User: The target is a Nif11 domain-containing protein from Bacillota: MDIKKSIEELVDKIKNDKELRDNFTKDPVATVEKLLGVDLPEEQINQIVDAIKAKISLDKISSFFQK

The starting nanobody, numbered sequentially like the target, is: QVQLVESGGGLVQAGGSLRLSCAASGRDASSYNMGWFRQAPGKEREIVGAIRSSDGLTYYADSVRGRVTISRDYAQNTVYLQMNSLKPEDTAVYYCAAFRYRRDPSTGRLVTDLYWGQGTQVTVSS

Predicted structure:
């Protein structure tokens, strides 16, 4: 599994699906585990969650920088 | 391929000031937007602010607006975070980030290339 490519796919899905956004906000670990469909150590899941949150935050800044 | 080294963290009294530095090196390091995130124990890593590479436009999170300033020395590829009126809730590990946006030619998706530093601890005592 290519973790970097998976993170980009998850970010895209979460940004474009209200139900996934709501679920990620309420329980990011459970949402990522469900979307990945694989059993990863908790440490790796938390790292993926952190990366997704950071990229979502930076996408908000992208809108500000493009104005 | 961008390397980031933060420095300037430490222990400071509430109401005090501190300046953090982040030296960037590597291929095309000057073309990246630079930003600061922070993470307090048991909390999520959150954006503090960012500076756009092309013209120096700055962004600040509401929680720090008016108390921080981001500046950049293009000759040294170094970004600074000046923090004033520090509060105990500003206690965190502060991370420098380098990021730029590109369109992935194979998928057509907008992606963010993102690099992190190792972090520098800031502790604000009451």
């Amino acid at each position: 599994m290519d973790i970097k490519k998976s993170i980009e796919e998850l970010v895209d899905k979460i940004k474009n699906d209200k139900e996934l956004r709501d679920n990620f906000t309420k329980d990011p670990v459970a949402t990522v585990e469900k979307l990945l469909g694989v059993d990863l150590p908790e440490e790796q899941i938390n790292q993926i969650v952190d990366a997704i949150k950071a990229k979502i935050s930076l996408d908000k800044i992208s809108s500000f920088f493009q104005k | 391929q961008v390397q980031l080294v933060e420095s300037g963290g430490g222990l400071v009294q509430a109401g005090g000031s501190l300046r953090l530095s982040c030296a960037a090196s590597g291929r095309d390091a000057s073309s990246y937007n630079m930003g600061w995130f922070r993470q307090a124990p048991g909390k999520e890593r959150e954006i503090v602010g960012a500076i756009r590479s092309s013209d120096g436009l700055t962004y600040y999170a509401d929680s720090v607006r008016g108390r921080v300033t981001i500046s950049r020395d293009y000759a040294q590829n170094t970004v600074y975070l000046q923090m004033n009126s520090l509060k105990p809730e500003d206690t965190a590990v502060y991370y420098c980030a380098a990021f730029r946006y590109r369109r992935d030619p194979s998928t057509g998706r907008l992606v963010t290339d993102l690099y992190w530093g190792q972090g520098t601890q800031v502790t604000v005592s009451s």

Model: Every structure and change in binding here is a prediction, not a measurement.

User: The first step is R109E in CDR3, where R109 forms a salt bridge with target D12. Does this variant bind less well?

Model: No, it is predicted to bind about as well, so the start remains the working design. E109 rests against D12 despite their like charges, suggesting that the bridge contributes little.

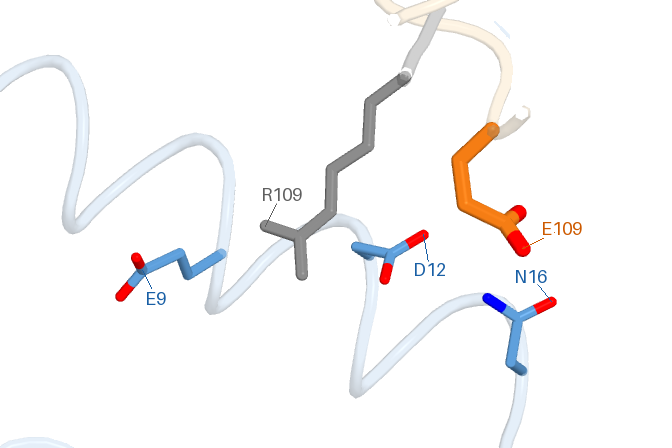
R109E beside target D12, with the old side chain gray, the new one orange and target residues blue. Here and below, any dashes link polar atoms that lie close in one sampled model; the text goes by what most predictions agree on, which may be fewer bonds.

User: In CDR2, Y59 lies against target I61. Does Y59R lose or gain affinity?

Model: It loses predicted affinity and is dropped. No reliable complex emerges, but a charge probably suits this hydrophobic patch poorly.

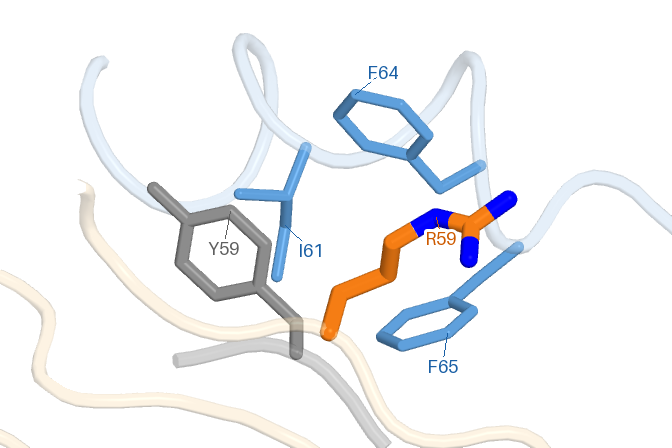
Y59R near target I61, F64 and F65.

User: Binder S54 has no steady partner, L57 touches target F64, and R109 pairs with target D12. Do S54Y, L57S and R109N make a stronger binder?

Model: Yes, stronger in the model, and all three enter the working design. Y54 meets target K67, S57 still touches F64, and N109 hydrogen-bonds to D12. Binder R52 moves its hydrogen bond from the backbone of target F65 to that of F64, and binder Y101 reaches target Q66. The added packing may help, though no single edit can be credited.

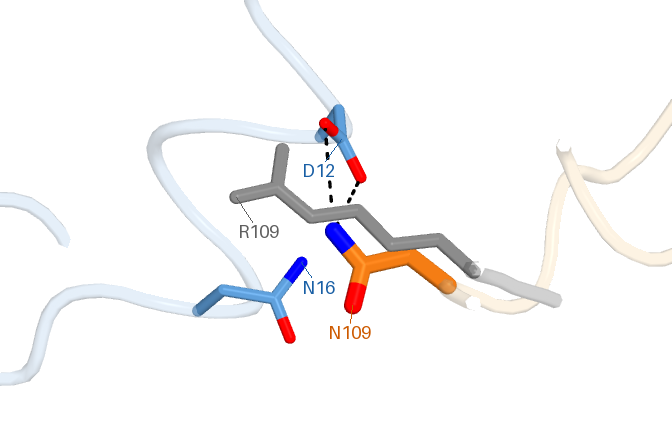
R109N with target D12 and N16, the old binder overlaid on the new pose.

User: Binder I51 grazes target F65, Y54 meets target K67, and F99 covers target L58 and F65. Are I51V, Y54D and F99G bad news for binding?

Model: Yes, very bad news in the prediction, so they are discarded. The binder's placement is uncertain, but losing two aromatic rings plausibly removes important packing.

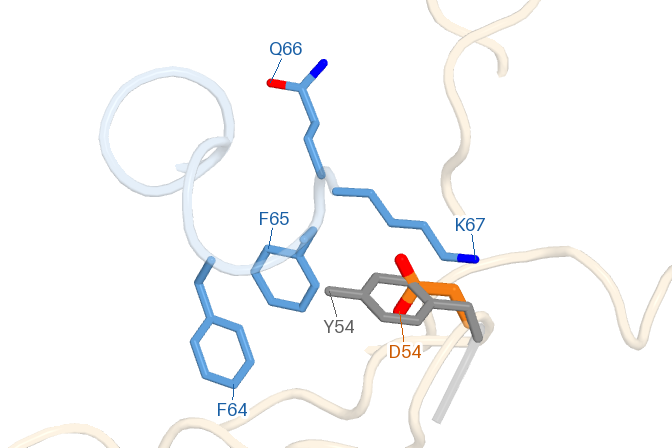
Y54D overlaid on the earlier pose, near target Q66 and K67.

User: Binder A50 and F99 both touch target F65, while N109 bonds to target D12. Do A50S, F99R and N109D make a better binder?

Model: No, a far worse one is predicted, and none is kept. With no dependable pose, I can only infer that polar groups suit the hydrophobic patch badly.

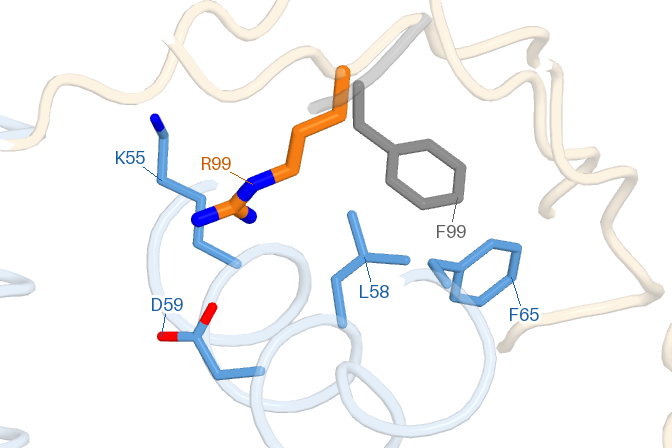
F99R overlaid on the earlier pose, near target L58 and F65.

User: Binder Y54 touches target K67, while T112 contacts target L58 and hydrogen-bonds to target K55 and D59. What happens to binding with Y54S and T112P?

Model: It is expected to go down, so the working design stands. S54 only brushes K67, and P112 keeps the backbone bond to K55 but loses D59. Lost ring packing or proline's rigidity may outweigh new salt bridges to target K4 and E8.

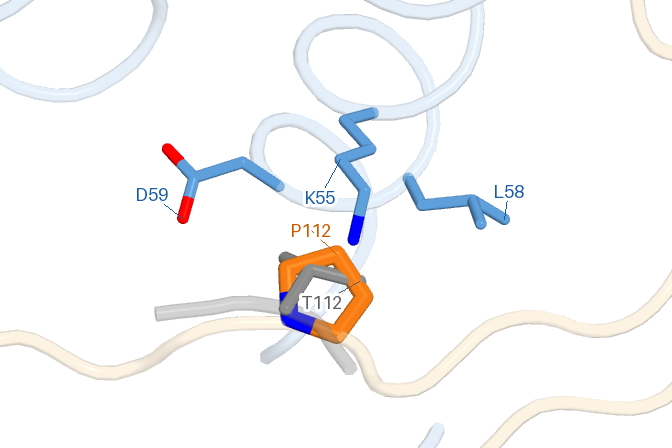
T112P beside target K55, L58 and D59.

User: Binder S57 sits against target F64. Does the S57N variant bind less well?

Model: No, computed binding is about the same, and S57 stays. Asparagine also touches F64, so either small polar residue seems adequate.

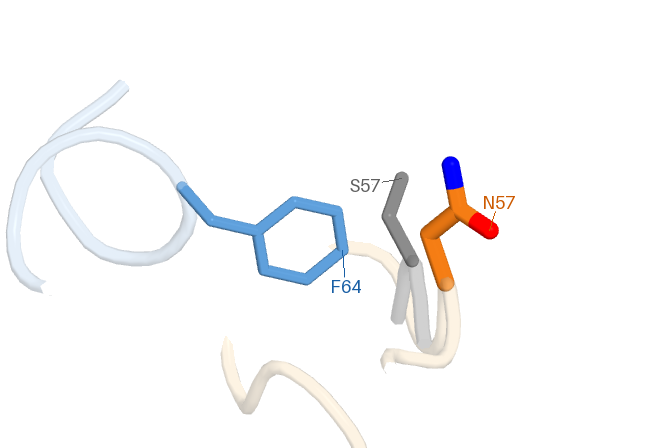
S57N beside target F64.

User: In CDR3, V111 hardly reaches target E8. Does V111H lose or gain affinity?

Model: It gains predicted affinity and joins the working design. H111 lies against E8 and hydrogen-bonds to target D12, although binder T112 loses its packing with target L58. A larger side chain that can donate a hydrogen bond probably suits this acidic stretch of helix.

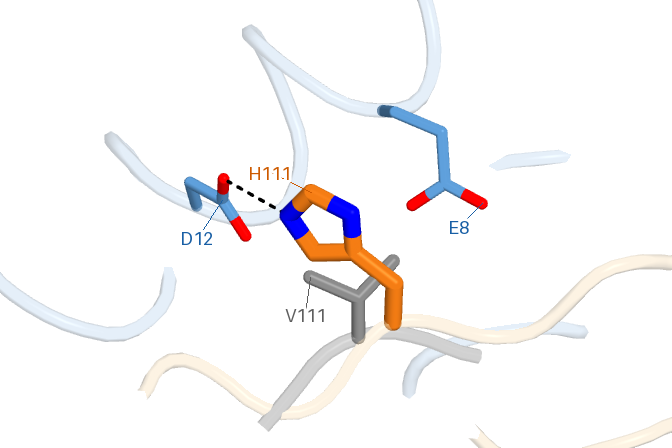
V111H beside target E8 and D12.

User: Binder R52 rests on target F64 and F65 and bonds to the F64 backbone, while D113 sits near the like-charged target E8. Do R52W and D113Y make a stronger binder?

Model: No, much weaker by prediction, and both are dropped. The model finds no convincing arrangement. Two bulky rings may fit poorly, and arginine's hydrogen bond may be lost.

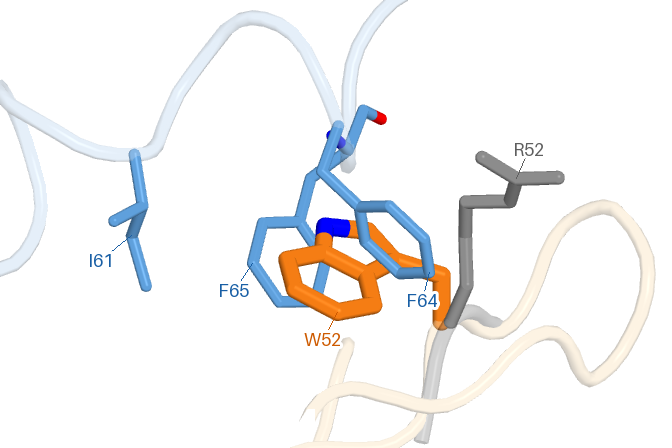
R52W overlaid on the earlier pose, near target I61, F64 and F65.

User: Binder Y59 touches target I61 and F64. Y101 spans target L58, S62, F65 and Q66, bonding to the L58 backbone. Are Y59I and Y101M bad news?

Model: Yes, predicted binding falls sharply, so both tyrosines stay. The new contacts are uncertain, but these replacements probably cannot cover the helix as broad rings do.

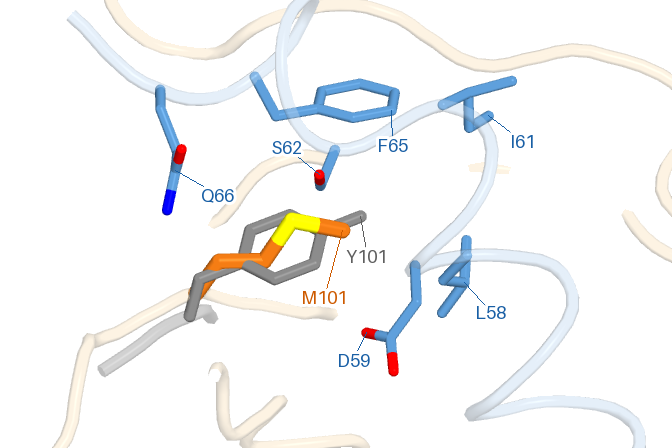
Y101M among target L58, S62, F65 and Q66.

User: Binder D104 has no stable contact, and T112 hydrogen-bonds to target K55 and D59. Do D104S and T112V make a better binder?

Model: Yes, the model says they do, and both carry forward. V112 keeps the backbone bond to K55 and trades the D59 bond for packing against target L58, which may favor a nonpolar neighbor. S104 still has no steady partner, but removing a charge there could also matter.

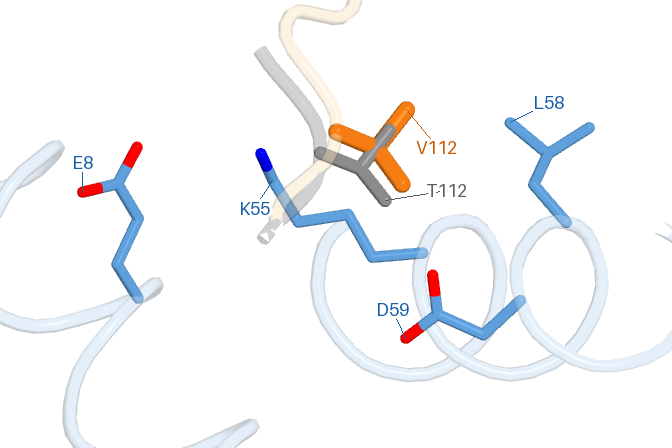
T112V beside target K55, L58 and D59.

User: Binder Y101 lies along target L58, S62 and F65, and L114 also touches L58. What happens to binding with Y101W and L114I?

Model: It is expected to go up, and both enter the working design. W101 keeps that packing and hydrogen-bonds to target D59 instead of the L58 backbone. I114 reaches target A54, K55 and L58. Together they seem to cover the helix more fully.

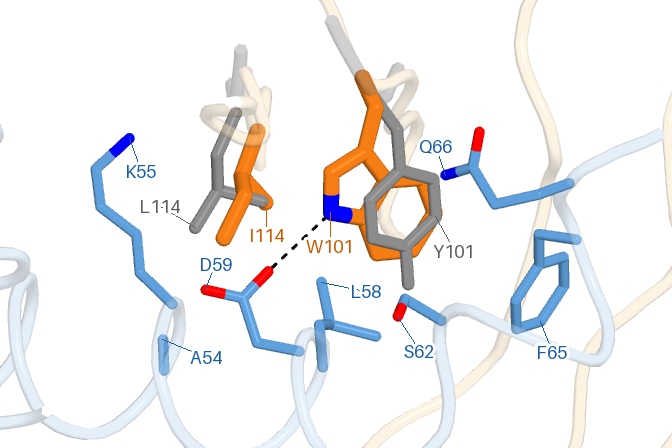
Y101W and L114I along target A54, K55, L58, D59, S62 and F65.

User: Binder S57 touches target F64, F99 covers target L58 and F65, and V112 meets target K55 and L58. Does a variant with S57G, F99G and V112L bind less well?

Model: Yes, far less well in the prediction, and it is set aside. No trustworthy pose results. Removing the F99 ring may leave a cavity, though the other edits could contribute.

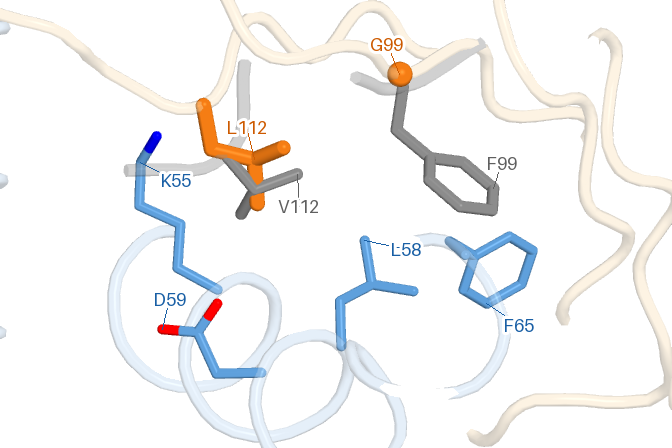
V112L and F99G overlaid on the earlier pose, near target K55, L58 and F65.

User: Binder Y54 touches target K67, W101 bonds to target D59, and N109 to target D12. Does reverting them with Y54S, W101Y and N109R lose or gain affinity?

Model: It loses a great deal of predicted affinity, so the working design holds. S54 scarcely reaches K67, Y101 bonds to the target L58 backbone again, and R109 touches D12 without a hydrogen bond. Binder D113 also loses a salt bridge to target K4. These losses probably add up.

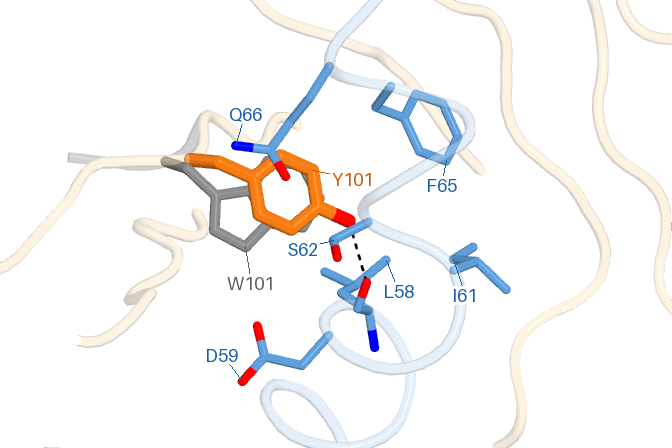
W101Y beside target L58, D59, S62 and F65.

User: Binder V112 rests on target K55 and L58, and D113 pairs with target K4 near E8. Do V112I and D113N make a stronger binder?

Model: No, far weaker as modelled, and neither is kept. I112 preserves valine's contacts, but N113 loses K4, and binder R102 loses its salt bridge to E8. The missing charge pairs are a plausible cause, though isoleucine's bulk may count too.

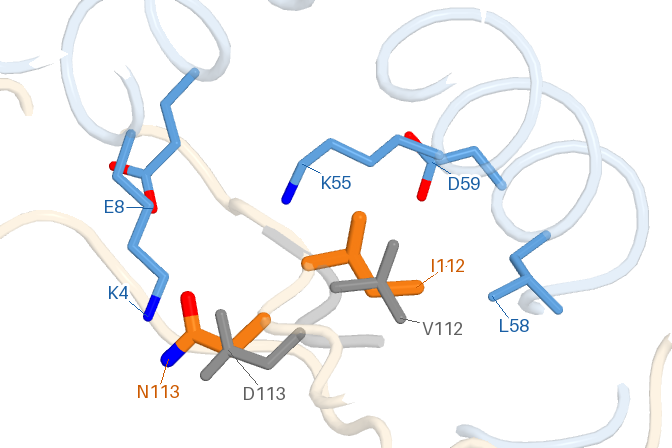
V112I and D113N near target K4, E8, K55 and L58.

User: Binder S57 meets target F64, and V112 sits against target K55 and L58. Are S57T and V112L bad news?

Model: Yes, predicted binding drops steeply, and both are rejected. There is no reliable structure to inspect, but every variant enlarging V112 has fared badly, hinting at limited room, although each carried other edits.

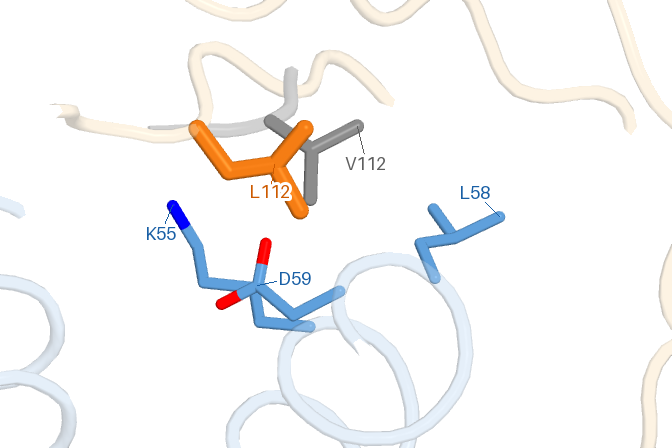
V112L overlaid on the earlier pose, near target K55, L58 and D59.

User: Binder R52 bonds to the target F64 backbone, and H111 engages target E8 and D12. Do R52K and H111I make a better binder?

Model: No, a much worse one by prediction, so neither carries forward. K52 retains arginine's contacts, while I111 touches E8 but loses D12. That points toward the histidine's hydrogen bond without clearing lysine.

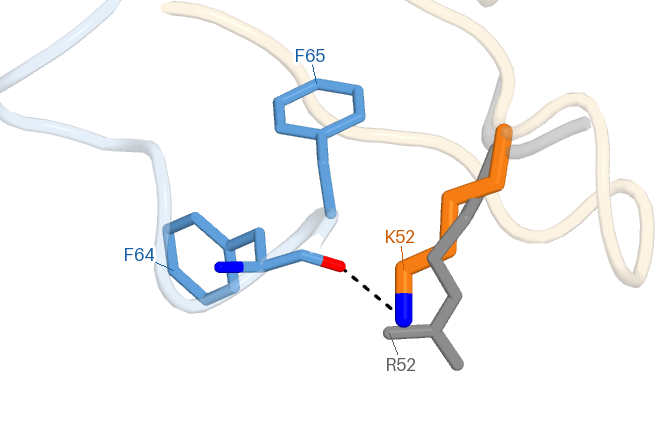
R52K beside target F64 and F65.

User: With binder S57 still on target F64 and V112 on target K55 and L58, what happens with S57L and V112T?

Model: Binding is expected to fall a long way, and the working design is unchanged. L57 touches F64, and T112 regains target D59 but no longer packs against K55. Binder R52 shifts its bond back to target F65, and binder Y54 loses target K67. A rearranged CDR2 or the more polar residue at 112 could be responsible.

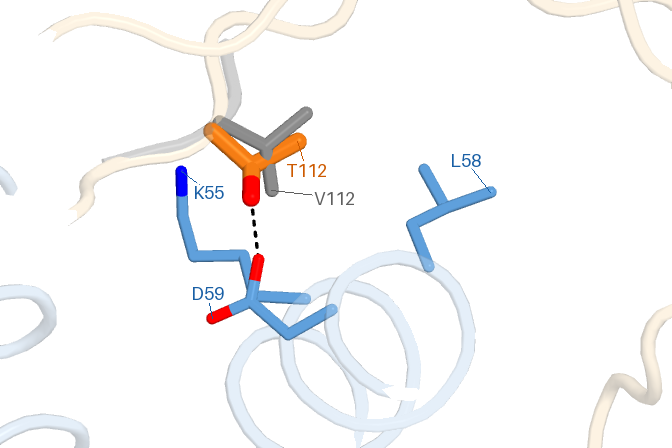
V112T beside target K55, L58 and D59.

User: Which design is best overall?

Model: The working design, carrying S54Y, L57S, Y101W, D104S, R109N, V111H, T112V and L114I, is predicted to bind far better than the start, with a confidently modelled interface: QVQLVESGGGLVQAGGSLRLSCAASGRDASSYNMGWFRQAPGKEREIVGAIRSYDGSTYYADSVRGRVTISRDYAQNTVYLQMNSLKPEDTAVYYCAAFRWRRSPSTGNLHVDIYWGQGTQVTVSS

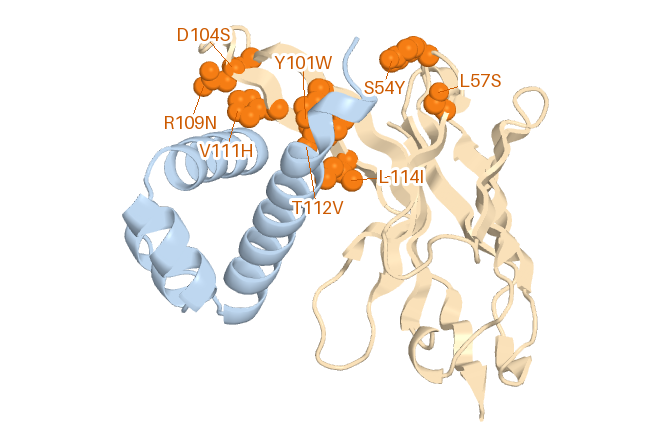
The final complex, with the target pale blue, the binder pale orange and changed side chains as orange spheres.

User: What does this target want from a binder?

Model: The predictions favor nonpolar cover for target L58, I61, F64 and F65, supplied by aromatic binder residues Y59, F99 and W101, a compact V112 and a branched I114. In CDR2, they favor R52 bonding to the target backbone, a ring at 54 against target K67, and a small polar residue at 57.

Target K4, E8 and D12 appear to want polar partners: hydrogen bonds from binder H111 and N109, and salt bridges from R102 and D113. Only the gain from H111 is isolated by a single edit.

The predictions argue against arginine at binder position 59 and, on the less direct evidence of combined edits, against removing interface rings, enlarging V112, or replacing R52, H111 or D113.